The target was the bacterial molybdopterin synthase sulfur carrier subunit.

Target sequence: MTTHGGMLTVRLVLFAQYRELLGDRERSVEVSEGTTPRALLARLSAGNSRLEALQAVVRFLVNSEFVSGEEPLQEGDELAFVPPVAGG

Starting nanobody, numbered sequentially along the chain: DVQLVESGGGVVQPGGSLRLSCVASGYTEGIIIVGWYRQAPGKEREKVAHITTYGTIRYADSAKGRFTISRDESKNTVYLQMNSLRPEDTAAYYCRAVDAARYVAYWGQGTLVTVSS

Here is the predicted structure of the unmutated complex.
């Protein structure tokens, strides 16, 4: 089965500070095969000090399940970054 | 803690409809996703649909076009409208809520749906 140059489509669902800082409730993102939730977050956080600070405390949901963030994403995965909930 | 109570299950003929409700109570401010799952006898539990706190919805392929998930935030209630029911929809239906404040998911006790002629 042939992929488009090894690219996958992942749907981001954005909550709390991520929604505020990235400006969307959801977004489709193309990533290369082997990309992990943590790597994608690093890409999206680059150049934004608030997003970069959140990386140390973030939790990941893939398809509504909490995961470590170290396993590769798959085509069609739904990914959420869950920051610490501190008053909203 | 969050508690989830499902209701609306019952016995219905093929082609019929049922509306399931999931009422959440307790400290619900951390809930970001509520979903419906089902488990038929002898089968593994499977997702049917979910809705996020911002209204983003996803359906399993088996539910598309027949089931509708919705939320009434003022009542802390999530609904699953099930139309055109078939015998293979017979299952225990469970509500699940993902709590971002505590990093856990909660399950309801389930409500039984039986589709038979």
């Amino acid at each position: 089965m042939t992929t488009h140059g090894g690219m996958l489509t992942v749907r981001l669902v954005l909550f709390a500070q991520y929604r505020e800082l990235l400006g969307d409730r959801e977004r489709s993102v193309e990533v290369s095969e082997g990309t992990t939730p943590r790597a994608l977050l690093a890409r999206l956080s680059a150049g934004n000090s608030r997003l970069e600070a959140l990386q140390a405390v973030v939790r990941f949901l893939v398809n509504s399940e909490f995961v470590s963030g170290e396993e590769p994403l798959q085509e069609g995965d739904e990914l959420a970054f869950v920051p610490p909930v501190a008053g909203g | 803690d969050v508690q989830l109570v499902e209701s609306g299950g019952g016995v219905v003929q093929p082609g019929g409809s049922l509306r399931l409700s999931c009422v959440a109570s307790g400290y619900t401010e951390g809930i970001i996703i509520v979903g419906w799952y089902r488990q038929a006898p002898g089968k593994e539990r499977e997702k049917v649909a979910h809705i996020t706190t911002y209204g983003t919805i996803r359906y399993a392929d088996s539910a598309k076009g027949r089931f509708t998930i919705s939320r009434d935030e003022s009542k802390n209630t999530v609904y699953l409208q099930m139309n055109s029911l078939r015998p293979e929809d017979t299952a225990a239906y469970y509500c699940r809520a993902v709590d971002a404040a505590r990093y856990v998911a909660y399950w309801g006790q389930g409500t039984l749906v039986t589709v038979s002629s």

All structures and effects on binding were computational predictions, not measurements.

## Mutant 1

Y54->K + A101->G yielded a binder predicted to grip the target far less firmly than the reference (the best design so far, here the starting nanobody). No reliable complex emerged. In CDR2, Y54 had rested against target F15, R19 and R25 and hydrogen-bonded to A16 and R25, whereas A101 in CDR3 only grazed target V85. A lysine beside two arginines may have been repelled, although the mutations were not separated.

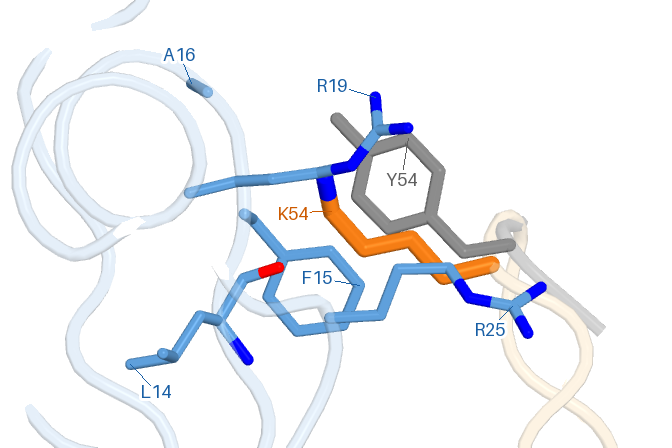
Y54->K overlaid on the reference pose near target F15, R19 and R25, with the old side chain gray, the new one orange and target residues blue. The close-ups each come from a single predicted structure, whose polar contacts are dashed; some don't hold up in repeat predictions, and the text doesn't count them.

## Mutant 2

The modelled interaction between the target and the Y54->W + D99->F + Y103->L mutant suffered. The pose shifted, and the bulkier W54 lay against target V13, F15, L61, E78 and A80, away from R19 and R25. In CDR3, Y103 had covered target R59, F66 and V82, but L103 and F99 merely brushed R59. Binder H50 also lost its hydrogen bond to target E78, and the new contacts apparently did not compensate.

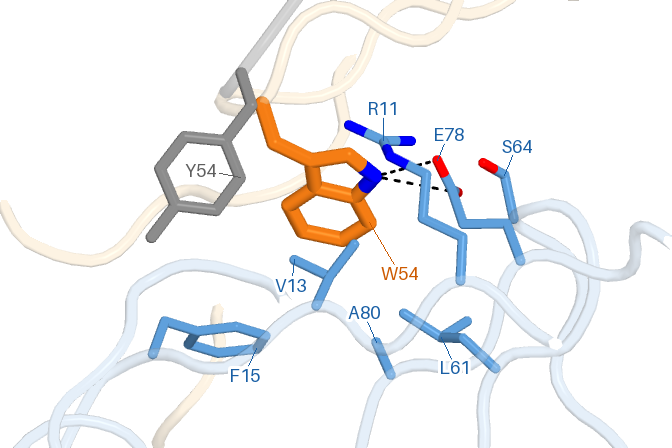
Y54->W near target V13, F15, L61 and E78, with the old binder overlaid on the new pose.

## Mutant 3

When V104->Q was introduced into the reference, predicted binding held steady. Both side chains only skimmed target F66, suggesting that this CDR3 position was peripheral enough to accept a polar residue. The mutation was not retained.

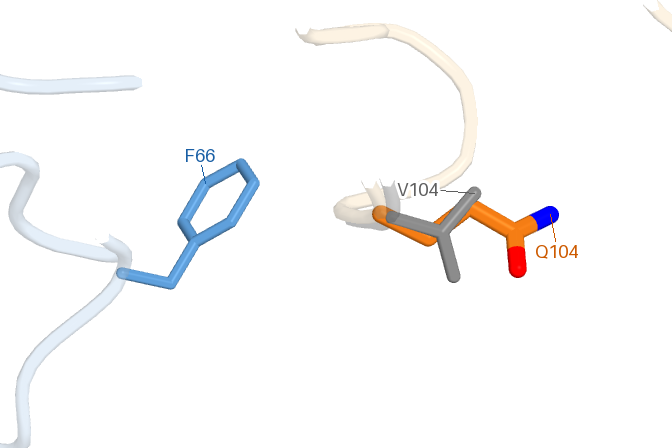
V104->Q beside target F66.

## Mutant 4

Y54->K + R96->K yielded a binder expected to hold the target far more weakly, with no dependable pose. R96 in CDR3 had formed a salt bridge with target E65 and a hydrogen bond to the S64 backbone. Lysine keeps the charge but lacks the guanidinium group suited to bridging two partners. However, K54 again brought a positive charge toward the target arginines, so either mutation could have been responsible.

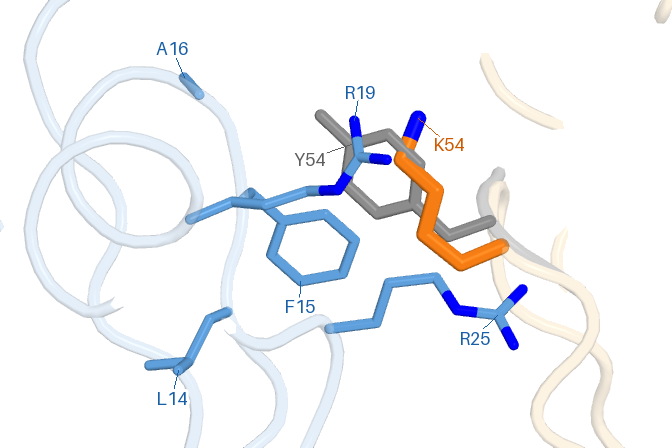
Y54->K overlaid on the reference pose near target F15, R19 and R25.

## Mutant 5

The computed interaction of the I33->L + V98->L mutant with the target suffered severely, and no pose was trustworthy. I33 in CDR1 had sat against target S64, and V98 in CDR3 against target L61 and F66. Both mutations preserved hydrophobicity while removing β-branching, so shape probably mattered at one or both sites.

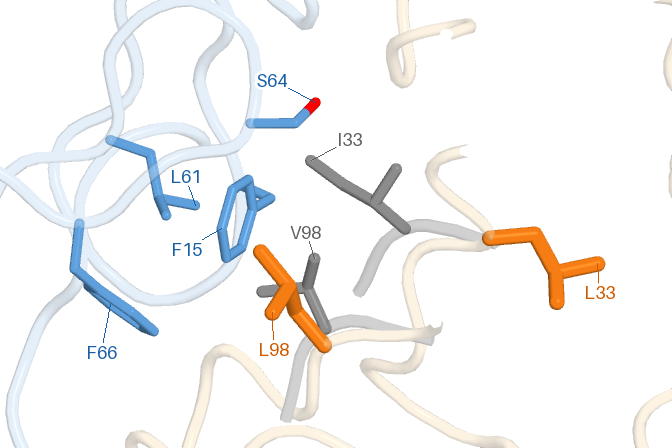
V98->L and I33->L with target F15, L61, S64 and F66.

## Mutant 6

With A101->S in the reference, predicted binding was essentially unchanged. The alanine's marginal contact with target V85 disappeared and the serine found no stable partner, implying that this contact contributed little.

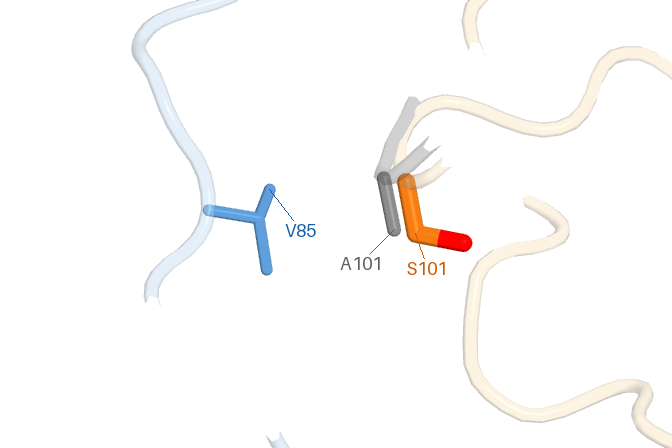
A101->S beside target V85.

## Mutant 7

E29->G + Y54->G gave a binder modelled to grip the target about as firmly as the reference. Position 29 in CDR1 made no lasting contact with either residue. G54 gave up the ring's packing on target F15, R19 and R25 but kept its main-chain hydrogen bond to R25. The aromatic ring therefore appeared dispensable.

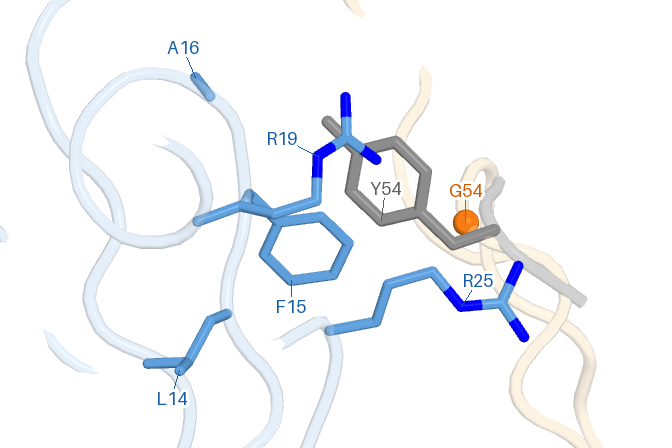
Y54->G near target F15, R19 and R25.

## Mutant 8

The predicted interaction between the target and the V104->W mutant was unaffected. Despite its size, tryptophan touched target F66 as lightly as valine had, consistent with a position at the rim. Elsewhere, binder Y37 gained a hydrogen bond to target E65 and binder T52 lost its packing on F15, with no net benefit.

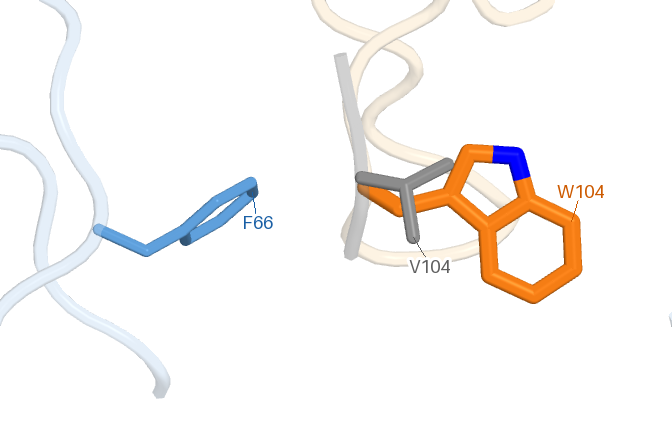
V104->W beside target F66.

## Mutant 9

When I33->R was introduced alone, predicted binding declined steeply and the binder had no convincing placement. A compact hydrophobic side chain against target S64 had become a long, charged one. Arginine probably could not fit there, even with acidic target residues nearby.

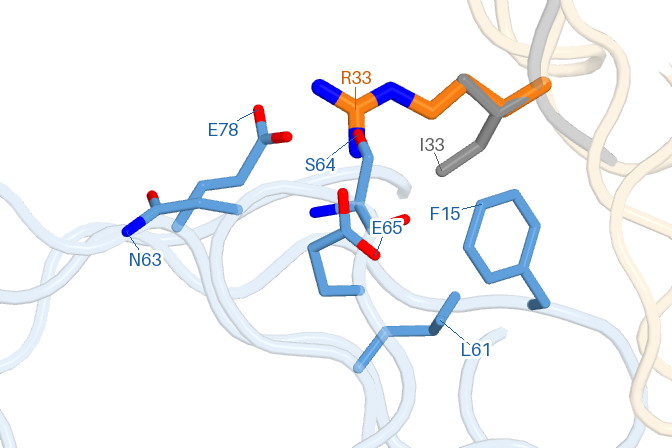
I33->R overlaid on the reference pose near target L61, S64, E65 and E78.

## Mutant 10

Y103->W yielded a binder with about the same predicted grip as the reference. The indole stayed against target R59 and reached P84, but left F66 and V82. One set of packing contacts seemed to have been traded for another of similar value.

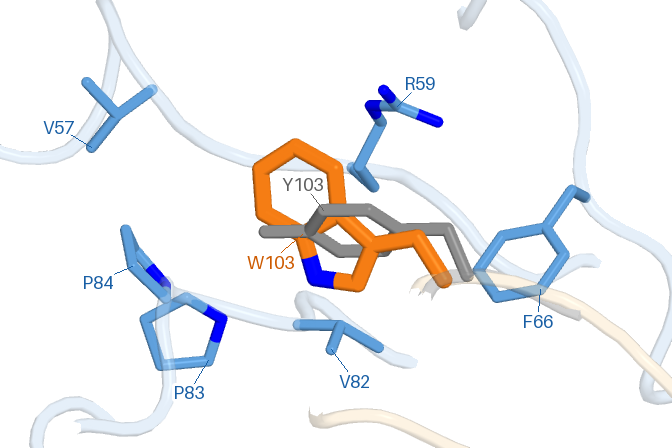
Y103->W among target R59, F66, V82 and P84.

## Mutant 11

The modelled interaction with the I32->Y + Y54->N + R58->G mutant was largely unaffected. In CDR1, Y32 extended the isoleucine's contact with target F15 to V82 and V85. N54 still lay against target F15 and R25, and its amide hydrogen-bonded to the L14 and R25 backbones. In CDR2, G58 lost the arginine's packing on target E78 but also removed a positive charge near target R11. Gains and losses may have cancelled, and none of these mutations was retained.

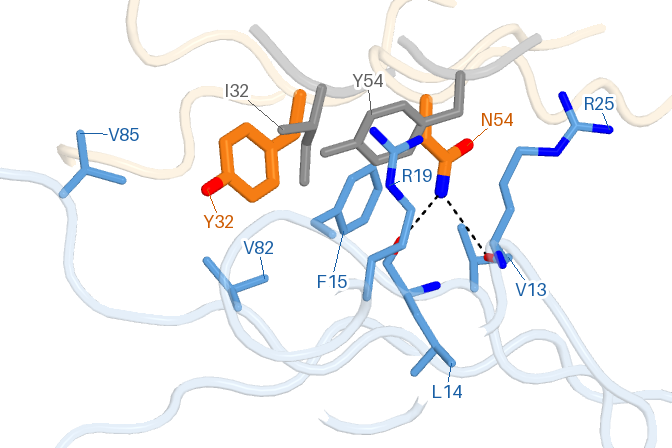
Y54->N and I32->Y with target L14, F15, R25, V82 and V85.

## Mutant 12

When I32->L + V34->M + Y54->N was introduced, predicted binding improved, and this mutant became the reference. L32 packed against target F15 as isoleucine had, and position 34 remained out of contact. N54 again bonded to the target backbone at L14 and R25, a role suited to a short amide that both donates and accepts hydrogen bonds. This was the clearest change in contacts, but the gain could not be assigned to one mutation.

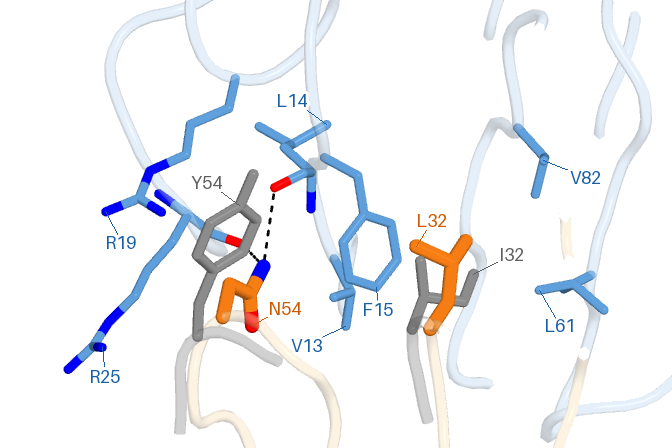
Y54->N and I32->L with target L14, F15, R25 and V82.

## Mutant 13

I33->H + N54->V yielded a binder predicted to grip far less firmly than the new reference, with no credible pose. Valine could not reproduce the amide's bonds to target L14 and R25, and histidine placed a polar ring where I33 had met target S64. Since glycine had been tolerated at 54 and both earlier mutants at 33 had fared poorly, H33 was the likelier cause.

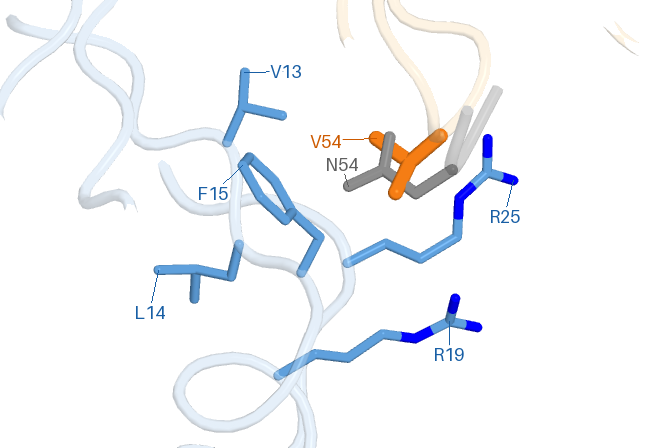
N54->V near target L14, F15 and R25.

## Mutant 14

The computed interaction between the target and the R96->D mutant suffered greatly, leaving no reliable complex. Aspartate could replace neither the salt bridge to target E65 nor the hydrogen bond to the S64 backbone, and it presumably repelled E65.

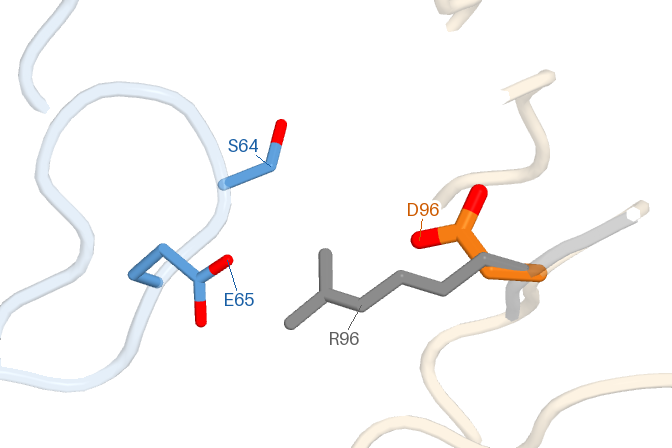
R96->D overlaid on the reference pose beside target S64 and E65.

## Mutant 15

On introduction of T53->S + V104->Q, predicted binding improved, and both mutations were carried forward. Position 53 in CDR2 only grazed target F15 before and after, as did position 104 with target F66, so the contacts did not explain the gain. V104->Q alone had been neutral in the starting design, which pointed tentatively to S53 or to the combination.

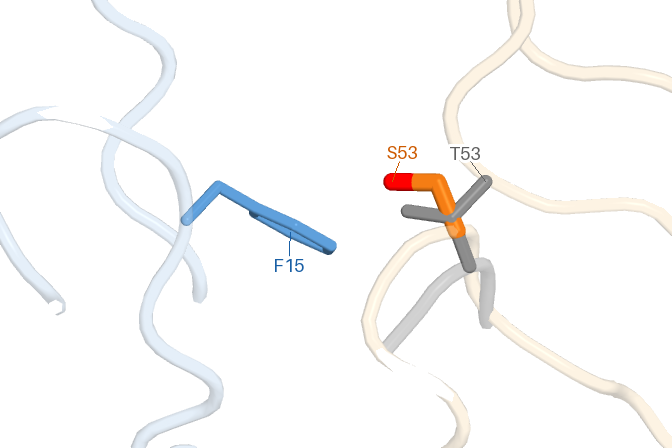
T53->S beside target F15.

## Mutant 16

G55->P + R58->H + Y103->S produced a binder expected to hold the target about as firmly as the reference. In CDR2, P55 turned a faint contact with target R25 into packing. H58 gave up the salt bridge that R58 now made with target E78, but hydrogen-bonded to target R11 in place of a like-charge pairing. S103 lost target V82, kept F66 and hydrogen-bonded to R59. These exchanges apparently balanced, and the reference was kept.

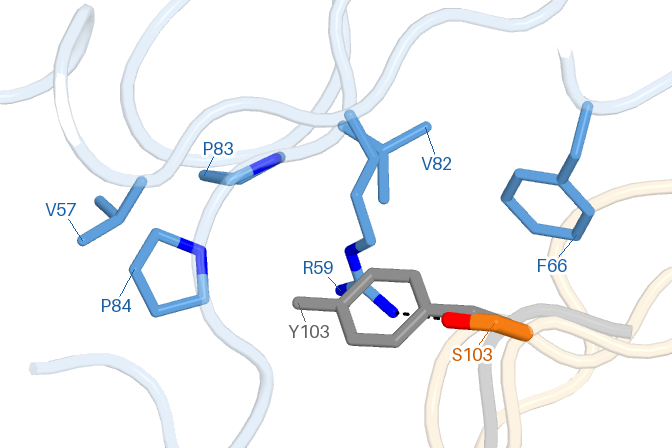
Y103->S among target R59, F66 and V82.

## Mutant 17

The predicted interaction with the G55->L + V98->Y mutant suffered heavily, and no well-defined pose was found. G55 had lain lightly against target R25, and V98 had fitted against target L61 and F66. Proline had been tolerated at 55, whereas both mutants with a larger residue at 98 had lost their pose. Crowding at 98 was thus plausible, though never tested alone.

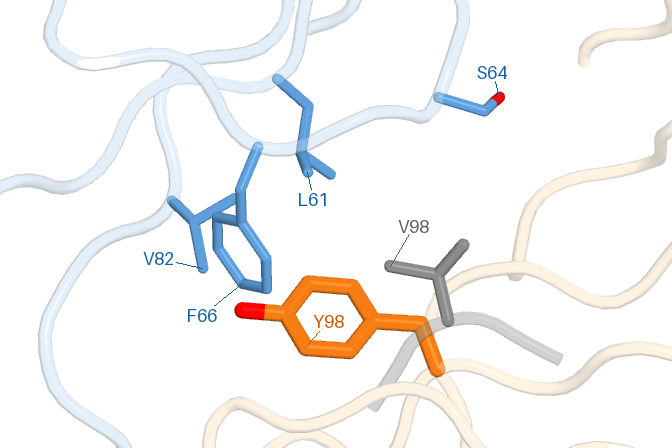
V98->Y among target L61, S64, F66 and V82.

## Mutant 18

When A100->G was introduced, modelled binding improved, and the mutant became the reference. Alanine and glycine alike made only glancing contact with target V82 and V85. Glycine may have let CDR3 settle more comfortably, but the contacts offered no explanation.

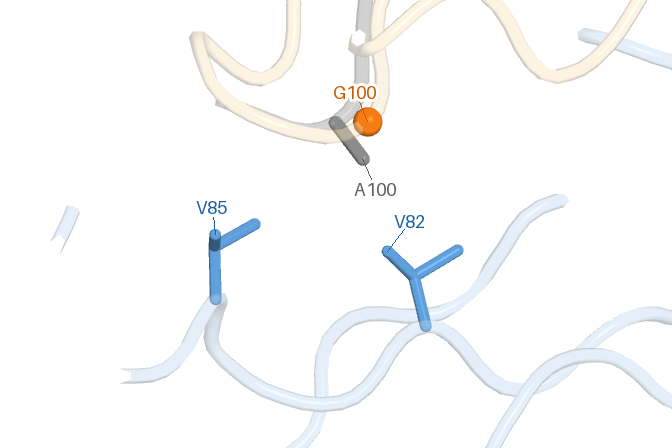
A100->G beside target V82 and V85.

## Mutant 19

R58->N yielded a binder predicted to grip the target less firmly, and it was discarded. In the reference, R58 had formed a salt bridge with target E78, hydrogen-bonded to the G76 backbone and packed against R11 despite their like charges. The shorter, neutral asparagine scarcely reached R11 or E78. Losing these contacts probably outweighed any relief from repulsion; glycine and histidine had been tolerated here alongside other mutations that may have compensated.

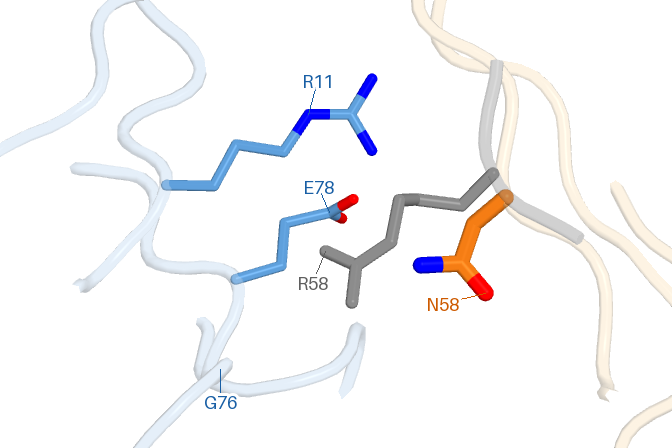
R58->N near target R11, G76 and E78.

## Final design and preferences of the target

The best design was mutant 18, which carried I32->L + V34->M + T53->S + Y54->N + A100->G + V104->Q. It had a confidently modelled interface and was predicted to bind far better than the starting nanobody.

Final sequence: DVQLVESGGGVVQPGGSLRLSCVASGYTEGILIMGWYRQAPGKEREKVAHITSNGTIRYADSAKGRFTISRDESKNTVYLQMNSLRPEDTAAYYCRAVDGARYQAYWGQGTLVTVSS

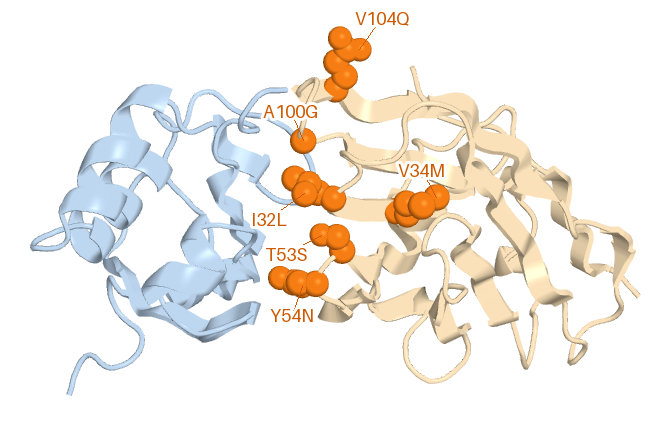
The final complex, with the target pale blue, the binder pale orange and side chains that differ from the start as orange spheres.

The predictions favored a hydrophobic center, with binder L32 on target F15 and V82, T52 on target V13 and F15, and compact, β-branched I33 and V98 against target S64 and L61/F66, respectively. Around it, they favored arginine at 96 for target E65 and S64, and arginine at 58 for target E78 and G76. Binder K47 and H50 added hydrogen bonds to target S64, and H50 to E78, although neither was varied. Position 54 suited a short amide able to bond to the target backbone at L14 and R25, and did not need a ring. Y103 covered target R59, F66 and V82, but tolerated tryptophan and, with other mutations, serine. At the rim, the best design had small residues at 53 and 100, while 101 and 104 were permissive.

The predictions most clearly disfavored arginine at 33, aspartate at 96 and asparagine at 58. They also argued against other replacements of I33, larger residues at 98, and lysine at 96 or at 54 beside target R19 and R25, although these were examined only in combinations.